The binder in this exercise covers a patch of a PIN domain nuclease from Spirochaetota where helices meet loops. The helices supply a histidine, a tryptophan and charged side chains, while the loops mix leucines and prolines with aspartates. The binder is a nanobody of 116 residues.

Target sequence: MNLILDTHIILWWMDDSDLLPKRYHRAISDINNICFVSAASIWEISIKSSIGKLDIPDNYMEVLFDQNFKELPISWQHTDRVRSLPMYHKDPFDRLLIVQAIVENLTLLSVDKIISEYNVDILAV

Starting nanobody: QVQLQESGGGLVQAGGSLRLSCAASGNITSSDAMGWYRQAPGKEREFVAGIYQEYETYADSVKGRFTISRDNAKNTVYLQMNSLKPEDTAVYYCAALLSSNFRKYWGQGTQVTVSS

Modelled complex:
């Protein structure tokens, strides 16, 4: 499977959180899967860190790279397509992640109930 | 600076029920995860249940018997424990998992004792 992680799933993975669904832990650990981390999630993490709302290890991106996570850059196709996404979810970072999952045919890992309102592939927990 | 205060522990017969409460104060919001852990004598602290927004997750040993819930207006999380077994005997700790700093904050714990 080609997976994309929402920002909370990335953070729960890095913290080895008990909140991370067991099925998600298995899917991310499976060497046959490709896990993408969007530039949108890195941007969200950077904003929260810069305003004191998130403490994250300085080397966290190096850790993600060493764990074989792949960068998913943001394209004009992604950002333009957001204008036609139904307004169920209002968070601009999550809206962009949903569009990227659709456009790039990725399976999204998220526990956010609102995201299930979209026609996007979500890995069941 | 987060403060967590558990209540509702006690002695109960097997098959009985208890409801634990955890009042949170300080810089915690509904977008922060909260949960319950327990520690039996001579054992390591183990996860019981967690809640994030509408997402709930449970340890296998308590699924179907325990229910976690949250009242955001009161900043309080609950653990409804049904069909209690002697192996549920432990000190139960409330935890806050703040996304802002990658650490767990702990309450003082409340004793739950299930007699056979």
């Amino acid at each position: 499977m080609n997976l994309i992680l929402d920002t909370h799933i990335i953070l729960w993975w890095m913290d080895d959180s008990d909140l991370l669904p067991k099925r998600y832990h298995r899917a991310i650990s499976d060497i046959n899967n490709i896990c993408f981390v969007s530039a949108a999630s890195i941007w969200e993490i950077s904003i929260k860190s810069s305003i004191g709302k998130l403490d994250i290890p300085d080397n966290y991106m190096e850790v993600l790279f060493d764990q074989n996570f792949k960068e998913l850059p943001i394209s004009w196709q992604h950002t333009d397509r957001v204008r036609s996404l139904p307004m169920y979810h209002k968070d601009p970072f999550d809206r962009l992640l949903i569009v990227q999952a659709i456009v790039e045919n990725l399976t999204l890992l998220s526990v956010d109930k609102i995201i299930s309102e979209y026609n996007v592939d979500i890995l069941a927990v | 600076q987060v403060q967590l205060q558990e209540s509702g522990g006690g002695l109960v017969q097997a098959g009985g029920s208890l409801r634990l409460s955890c009042a949170a104060s300080g810089n915690i919001t509904s977008s922060d995860a909260m949960g319950w852990y327990r520690q039996a004598p001579g054992k390591e602290r183990e996860f019981v249940a967690g809640i994030y927004q509408e997402y709930e997750t449970y340890a296998d040993s308590v699924k179907g018997r325990f229910t976690i819930s949250r009242d955001n207006a009161k900043n309080t999380v609950y653990l409804q424990m049904n069909s209690l077994k002697p192996e549920d005997t432990a000190v139960y700790y409330c935890a806050a998992l703040l996304s802002s700093n990658f650490r767990k904050y702990w309450g003082q714990g409340t004793q739950v004792t299930v007699s056979s």

Nothing here is measured: the structures are computed, and every verdict on binding rests on a prediction of the interface. Residues are numbered sequentially along each chain, without an antibody numbering scheme. All mutations are in the nanobody, mostly in its binding loops CDR2 and CDR3. Each candidate is made from, and compared with, the running best, which at first is the starting design.

## Candidate 1: Y55H

Can histidine stand in for the CDR2 tyrosine at position 55?

Result: Y55H is predicted to be strongly deleterious. The binder's Tyr55 rests against the target's Trp12, Pro21 and Val111 and hydrogen-bonds to the backbone of Leu19. The smaller, more polar histidine probably covers this hydrophobic patch less well, although the variant has no reliable pose to inspect.

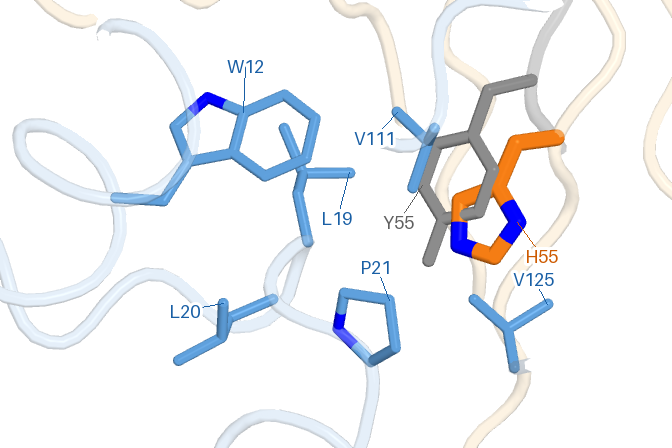
Y55H near the target's Trp12, Leu19, Pro21 and Val111, with the old side chain gray, the new one orange and target residues blue. Here and below, any dashes link polar atoms that lie close in one sampled model; a bond that most other predictions lack is treated as absent in the text.

## Candidate 2: Y52T

What happens when threonine replaces the nearby tyrosine at position 52?

Result: The prediction is strongly deleterious, and the complex cannot be modelled with confidence. The binder's Tyr52 hydrogen-bonds to the target's His8 and lies against His8, Trp12 and Val111. Threonine also has a hydroxyl, but presumably lacks the reach and flat surface to serve these partners.

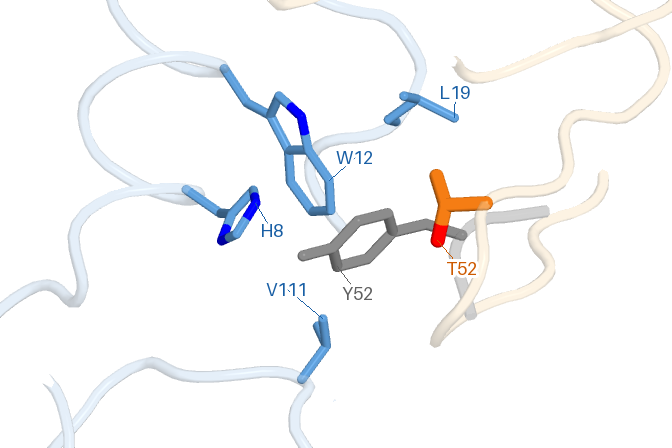
Y52T with the target's His8, Trp12, Leu19 and Val111.

## Candidate 3: Y52F+Y55Q

How does CDR2 fare with phenylalanine at 52 and glutamine at 55?

Result: Together they are predicted to be strongly deleterious. Phenylalanine lacks the hydroxyl for bonding to the target's His8, and glutamine offers no ring to Trp12 and Pro21. No dependable pose emerges, and the two effects cannot be separated.

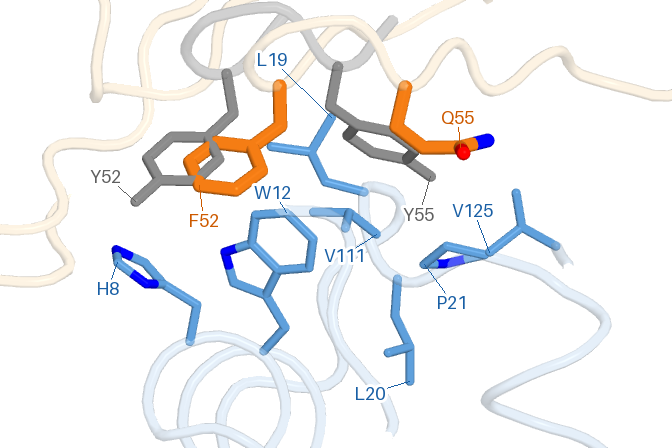
Y52F+Y55Q with the target's His8, Trp12, Leu19, Pro21 and Val111.

## Candidate 4: Y52G+Y55H

What if glycine at 52 accompanies histidine at 55?

Result: This pair, too, is predicted to be strongly deleterious, with the binder's placement uncertain. Glycine removes the whole side chain that met the target's His8, Trp12 and Val111. Y55H alone already carries a large penalty, so glycine's share is unknown.

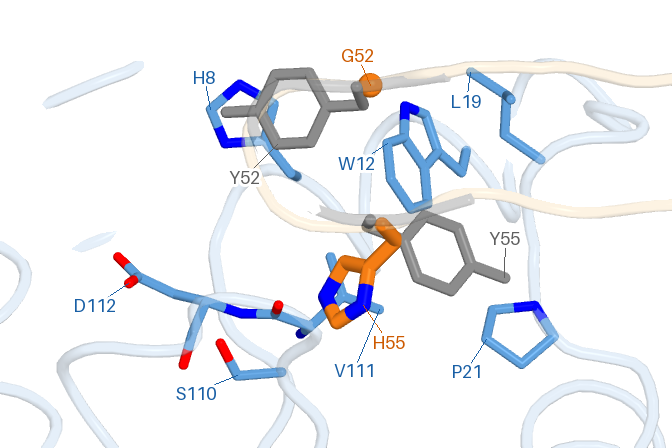
Y52G+Y55H laid onto the earlier design's pose, with the target's His8, Trp12, Leu19, Pro21 and Val111.

## Candidate 5: Y52L

Can leucine, hydrophobic but not aromatic, serve at position 52?

Result: A strongly deleterious effect is predicted. The binder's Leu52 still touches the target's Trp12 but loses His8 and Val111. In CDR3, Phe102 also lets go of the target's Asp15, Ile56 and Pro57.

New contacts do form: a salt bridge from the binder's Glu54 to the target's Lys113, packing of Ser99 against His8, and a backbone hydrogen bond from Asn101 to Lys53. They evidently fail to compensate, which suggests that Tyr52 helps seat the whole binder.

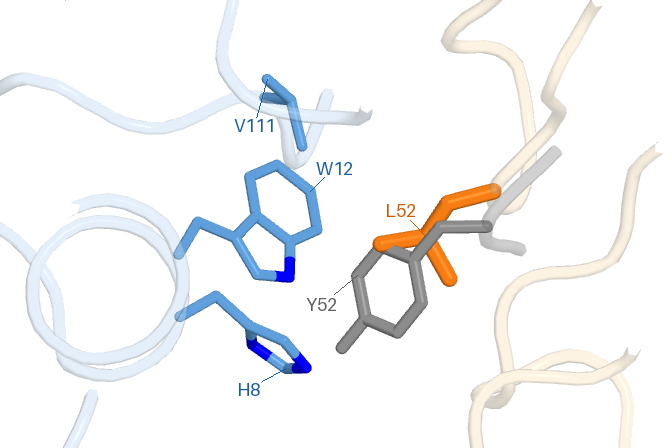
Y52L with the target's His8, Trp12 and Val111.

## Candidate 6: Y52P+S99I

What do proline at 52 in CDR2 and isoleucine at 99 in CDR3 do together?

Result: The combination is predicted to be strongly deleterious and yields no trustworthy pose. The binder's Ser99 only grazes the target's Lys53 and Leu54, so it has few contacts to lose. Proline removes the Tyr52 ring and constrains the backbone, making it the likelier cause, though isoleucine may contribute.

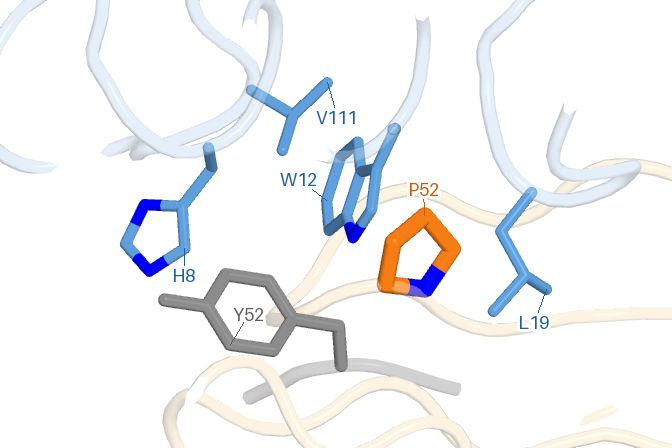
The Y52P mutation with the target's His8, Trp12, Leu19 and Val111.

## Candidate 7: Y55F+S99Y

How does the design respond to phenylalanine at 55 and tyrosine at 99?

Result: The predicted effect is strongly deleterious. Phenylalanine keeps the ring but drops the hydroxyl, the likely donor to the backbone of the target's Leu19. Tyrosine at 99 adds considerable bulk to CDR3. Either could be responsible, and the modelled pose is too uncertain to decide.

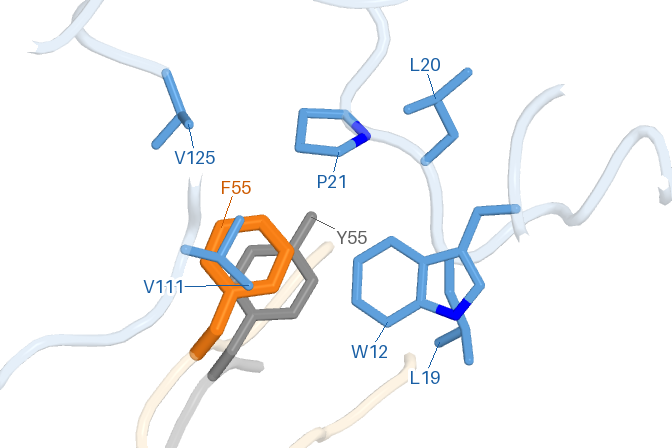
The Y55F mutation with the target's Trp12, Leu19, Pro21 and Val111.

## Candidate 8: G50Y+Y55W

What follows from two larger CDR2 side chains, tyrosine at 50 and tryptophan at 55?

Result: The pair is predicted to be strongly deleterious. Where the binder's Gly50 hardly reached the target's Leu19, Tyr50 presses against both Asp18 and Leu19. The binder's Trp55 keeps the Leu19 backbone bond and the packing with Pro21 and Val111, but trades Trp12 for Val125.

Elsewhere, the binder's Thr57 loses the target's Leu19, and Phe102 loses Ile56 and Pro57. The binder's Asn101 gains a backbone bond to the target's Lys53, while Lys63 comes near the like-charged Lys22. The added bulk seems to shift the binder on the surface.

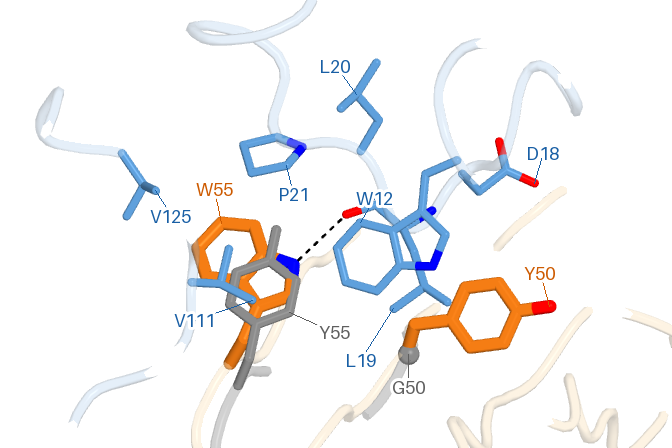
G50Y+Y55W with the target's Trp12, Asp18, Leu19, Pro21, Val111 and Val125.

## Candidate 9: S99D

What does a negative charge at position 99 of CDR3 do?

Result: S99D is predicted to be beneficial and becomes the running best. Like the serine before it, the binder's Asp99 only brushes the target's Lys53 and Leu54. The new contact is a hydrogen bond from the binder's Asn101 to the target's Ser17. Attraction to nearby lysine or a small loop adjustment may help, but the residue's own contacts do not explain the gain.

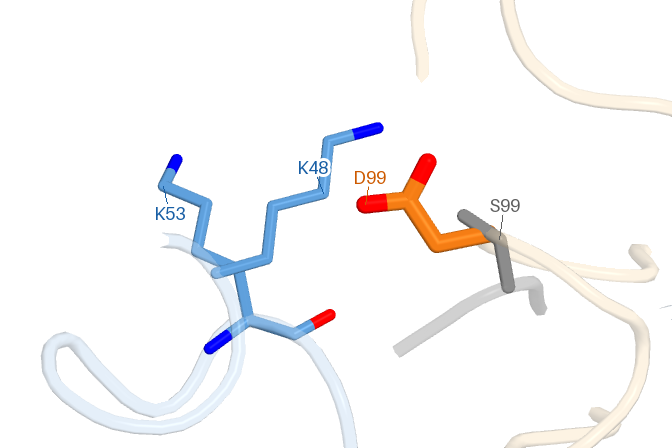
S99D with the target's Lys48 and Lys53.

## Candidate 10: Y52F+Y55H

With Asp99 in place, can CDR2 take phenylalanine at 52 and histidine at 55?

Result: These mutations are predicted to be strongly deleterious. The binder's Phe52 keeps the packing with the target's His8, Trp12 and Val111 but loses the hydrogen bond to His8. The binder's His55 retains Trp12, Val111 and the Leu19 backbone bond, yet no longer meets Pro21. Most contacts survive, so the missing ones may matter greatly, though neither mutation is isolated here.

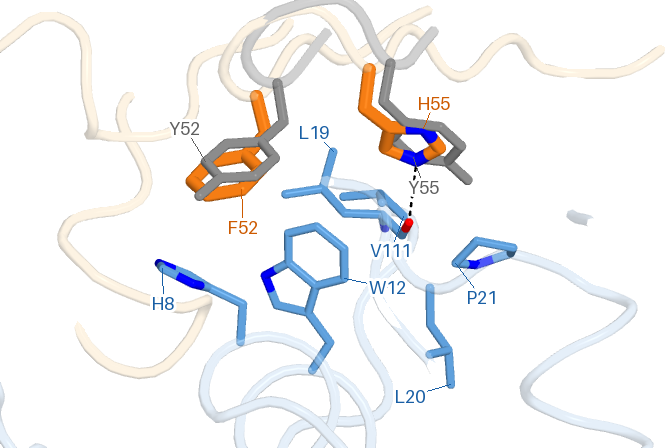
Y52F+Y55H with the target's His8, Trp12, Leu19, Pro21 and Val111.

## Candidate 11: T57K+S100G

What comes of lysine at 57 in CDR2 and glycine at 100 in CDR3?

Result: The prediction is beneficial, and this candidate, which keeps S99D, is the new running best. The binder's Thr57 simply touched the target's Leu19. Lys57 lies along Asp18 and Leu19 and hydrogen-bonds to the backbones of Asp18 and Leu20, as suits a long side chain with an amino group at its tip.

The binder's Ser100 rested on the target's Leu11, whereas Gly100 makes a backbone hydrogen bond to Asp15. The binder's Asp99 now packs against the target's His8 and hydrogen-bonds to both His8 and Trp12. Two contacts go, those of the binder's Asn101 with Ser17 and Phe102 with Leu11. Glycine's flexibility may let CDR3 settle differently, but the credit belongs to the pair.

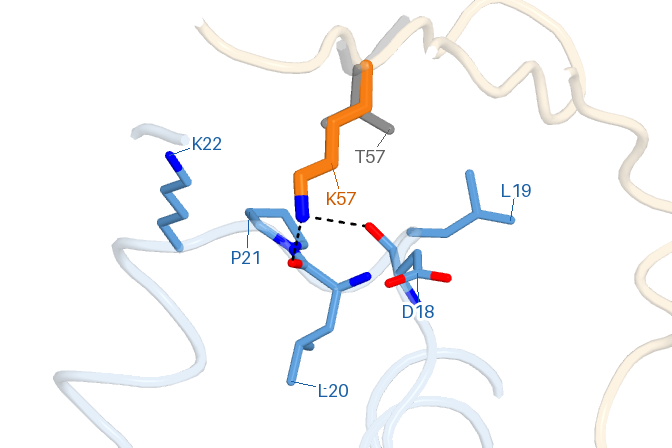
The T57K mutation with the target's Asp18, Leu19, Leu20, Pro21 and Lys22.

## Candidate 12: Y52F+R103Y

How does the running best take phenylalanine at 52 with tyrosine at 103 in CDR3?

Result: The two are predicted to be deleterious. The binder's Phe52 again preserves the packing but not the hydrogen bond to the target's His8. The binder's Arg103 formed a salt bridge with the target's Asp55, and Tyr103 finds no lasting partner. Either lost polar contact could account for the decline.

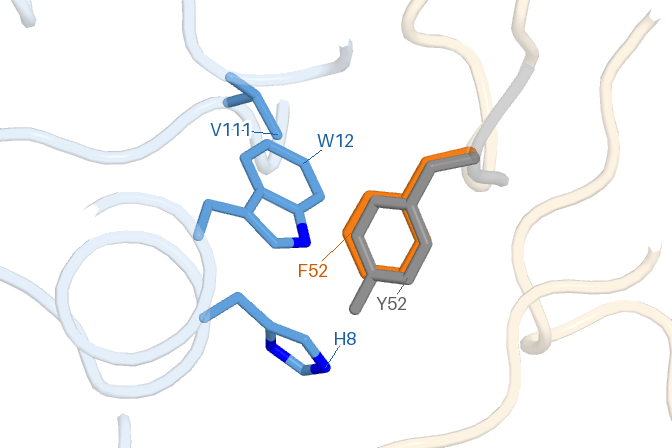
The Y52F mutation with the target's His8, Trp12 and Val111.

## Candidate 13: Y52S

Is a small hydroxyl side chain enough at position 52?

Result: Serine is predicted to be deleterious. It touches only the target's Trp12, giving up His8 and Val111. The binder's Asp99 also loses its packing with His8 and its bond to Trp12, suggesting that the tyrosine helps hold CDR3 against these shared partners.

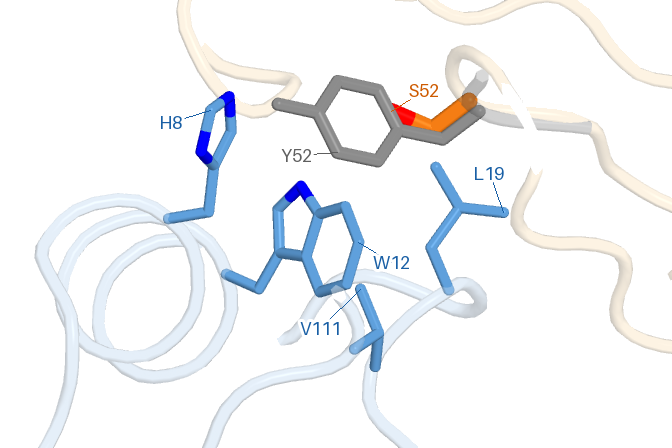
Y52S with the target's His8, Trp12, Leu19 and Val111.

## Candidate 14: Y52K+Y55T

What if lysine at 52 and threonine at 55 replace both tyrosines?

Result: The predicted outcome is strongly deleterious, and no pose can be trusted. Both rings that covered the target's Trp12 and Val111 are gone. A flexible, charged chain and a short polar one are presumably poor substitutes on that surface.

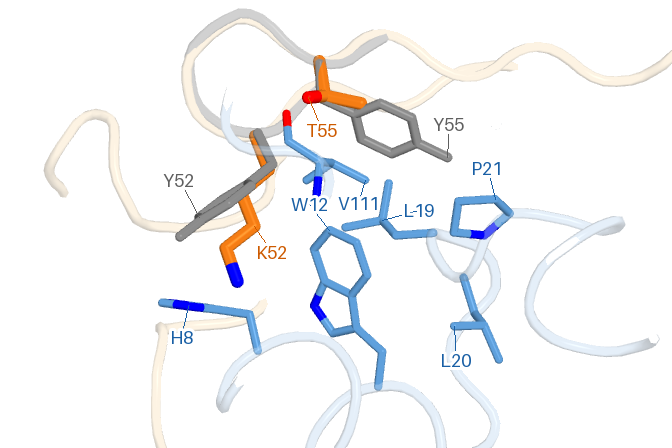
Y52K+Y55T laid onto the earlier design's pose, with the target's His8, Trp12, Leu19, Pro21 and Val111.

## Candidate 15: Y52D

Can aspartate, a hydrogen-bond acceptor, work at position 52?

Result: Y52D is predicted to be deleterious. The binder's Asp52 touches the target's Trp12 but neither His8 nor Val111. The binder's Tyr55 gains packing with Leu19, while Asp99 loses packing with His8. As with serine, the side chain appears too short to span the site.

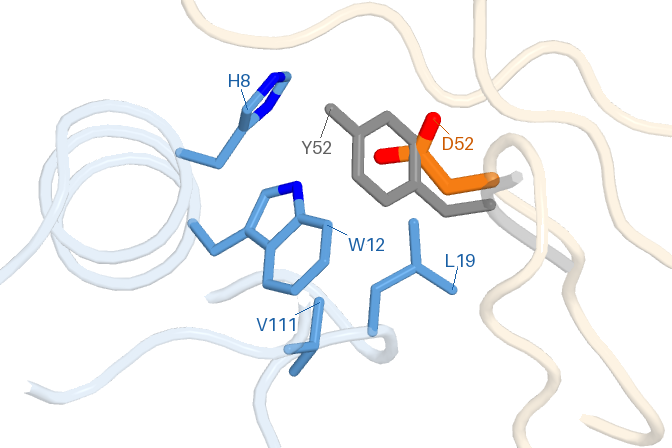
Y52D with the target's His8, Trp12, Leu19 and Val111.

## What this target wants

The best design overall is candidate 11, carrying T57K+S99D+S100G. It is predicted to bind far better than the starting design, and its interface is modelled with confidence.

Final nanobody: QVQLQESGGGLVQAGGSLRLSCAASGNITSSDAMGWYRQAPGKEREFVAGIYQEYEKYADSVKGRFTISRDNAKNTVYLQMNSLKPEDTAVYYCAALLDGNFRKYWGQGTQVTVSS

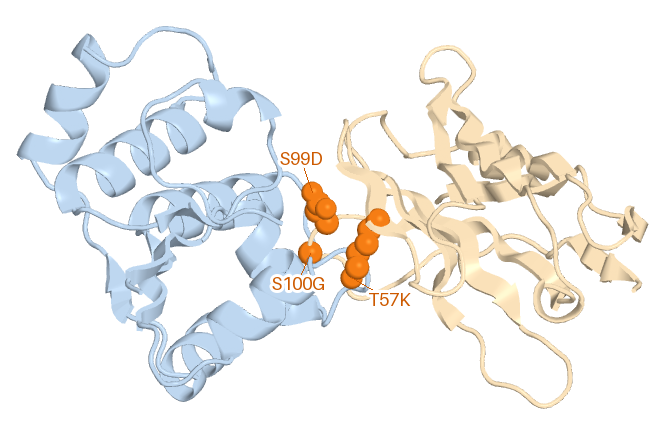
The final complex, with the target pale blue, the binder pale orange and side chains that differ from the start as orange spheres.

The predictions favor tyrosine at binder positions 52 and 55. Both rings cover the target's Trp12 and Val111, with Tyr52 bonding to His8 and Tyr55 meeting Pro21 and the Leu19 backbone. Every candidate that replaces either fares worse, although many carry a second mutation.

Around this core, the predictions favor aspartate at 99, which ends up bonded to the target's His8 and Trp12. They also favor, as a pair, lysine at 57 to reach the backbones of Asp18 and Leu20, and glycine at 100, whose backbone bonds to Asp15.

The binder's Phe102 adds a hydrophobic contact with the target's Met14, Ile56 and Pro57, and Arg103 pairs with Asp55. Its framework residues Tyr37 and Phe47 meet the target's Asp18, and Asp60 pairs with Lys22. None of these is tested alone.

The changes to avoid, on these predictions, are shortening either tyrosine, enlarging 50 and 55 together, and giving up the polar contacts of 52 and 103 together.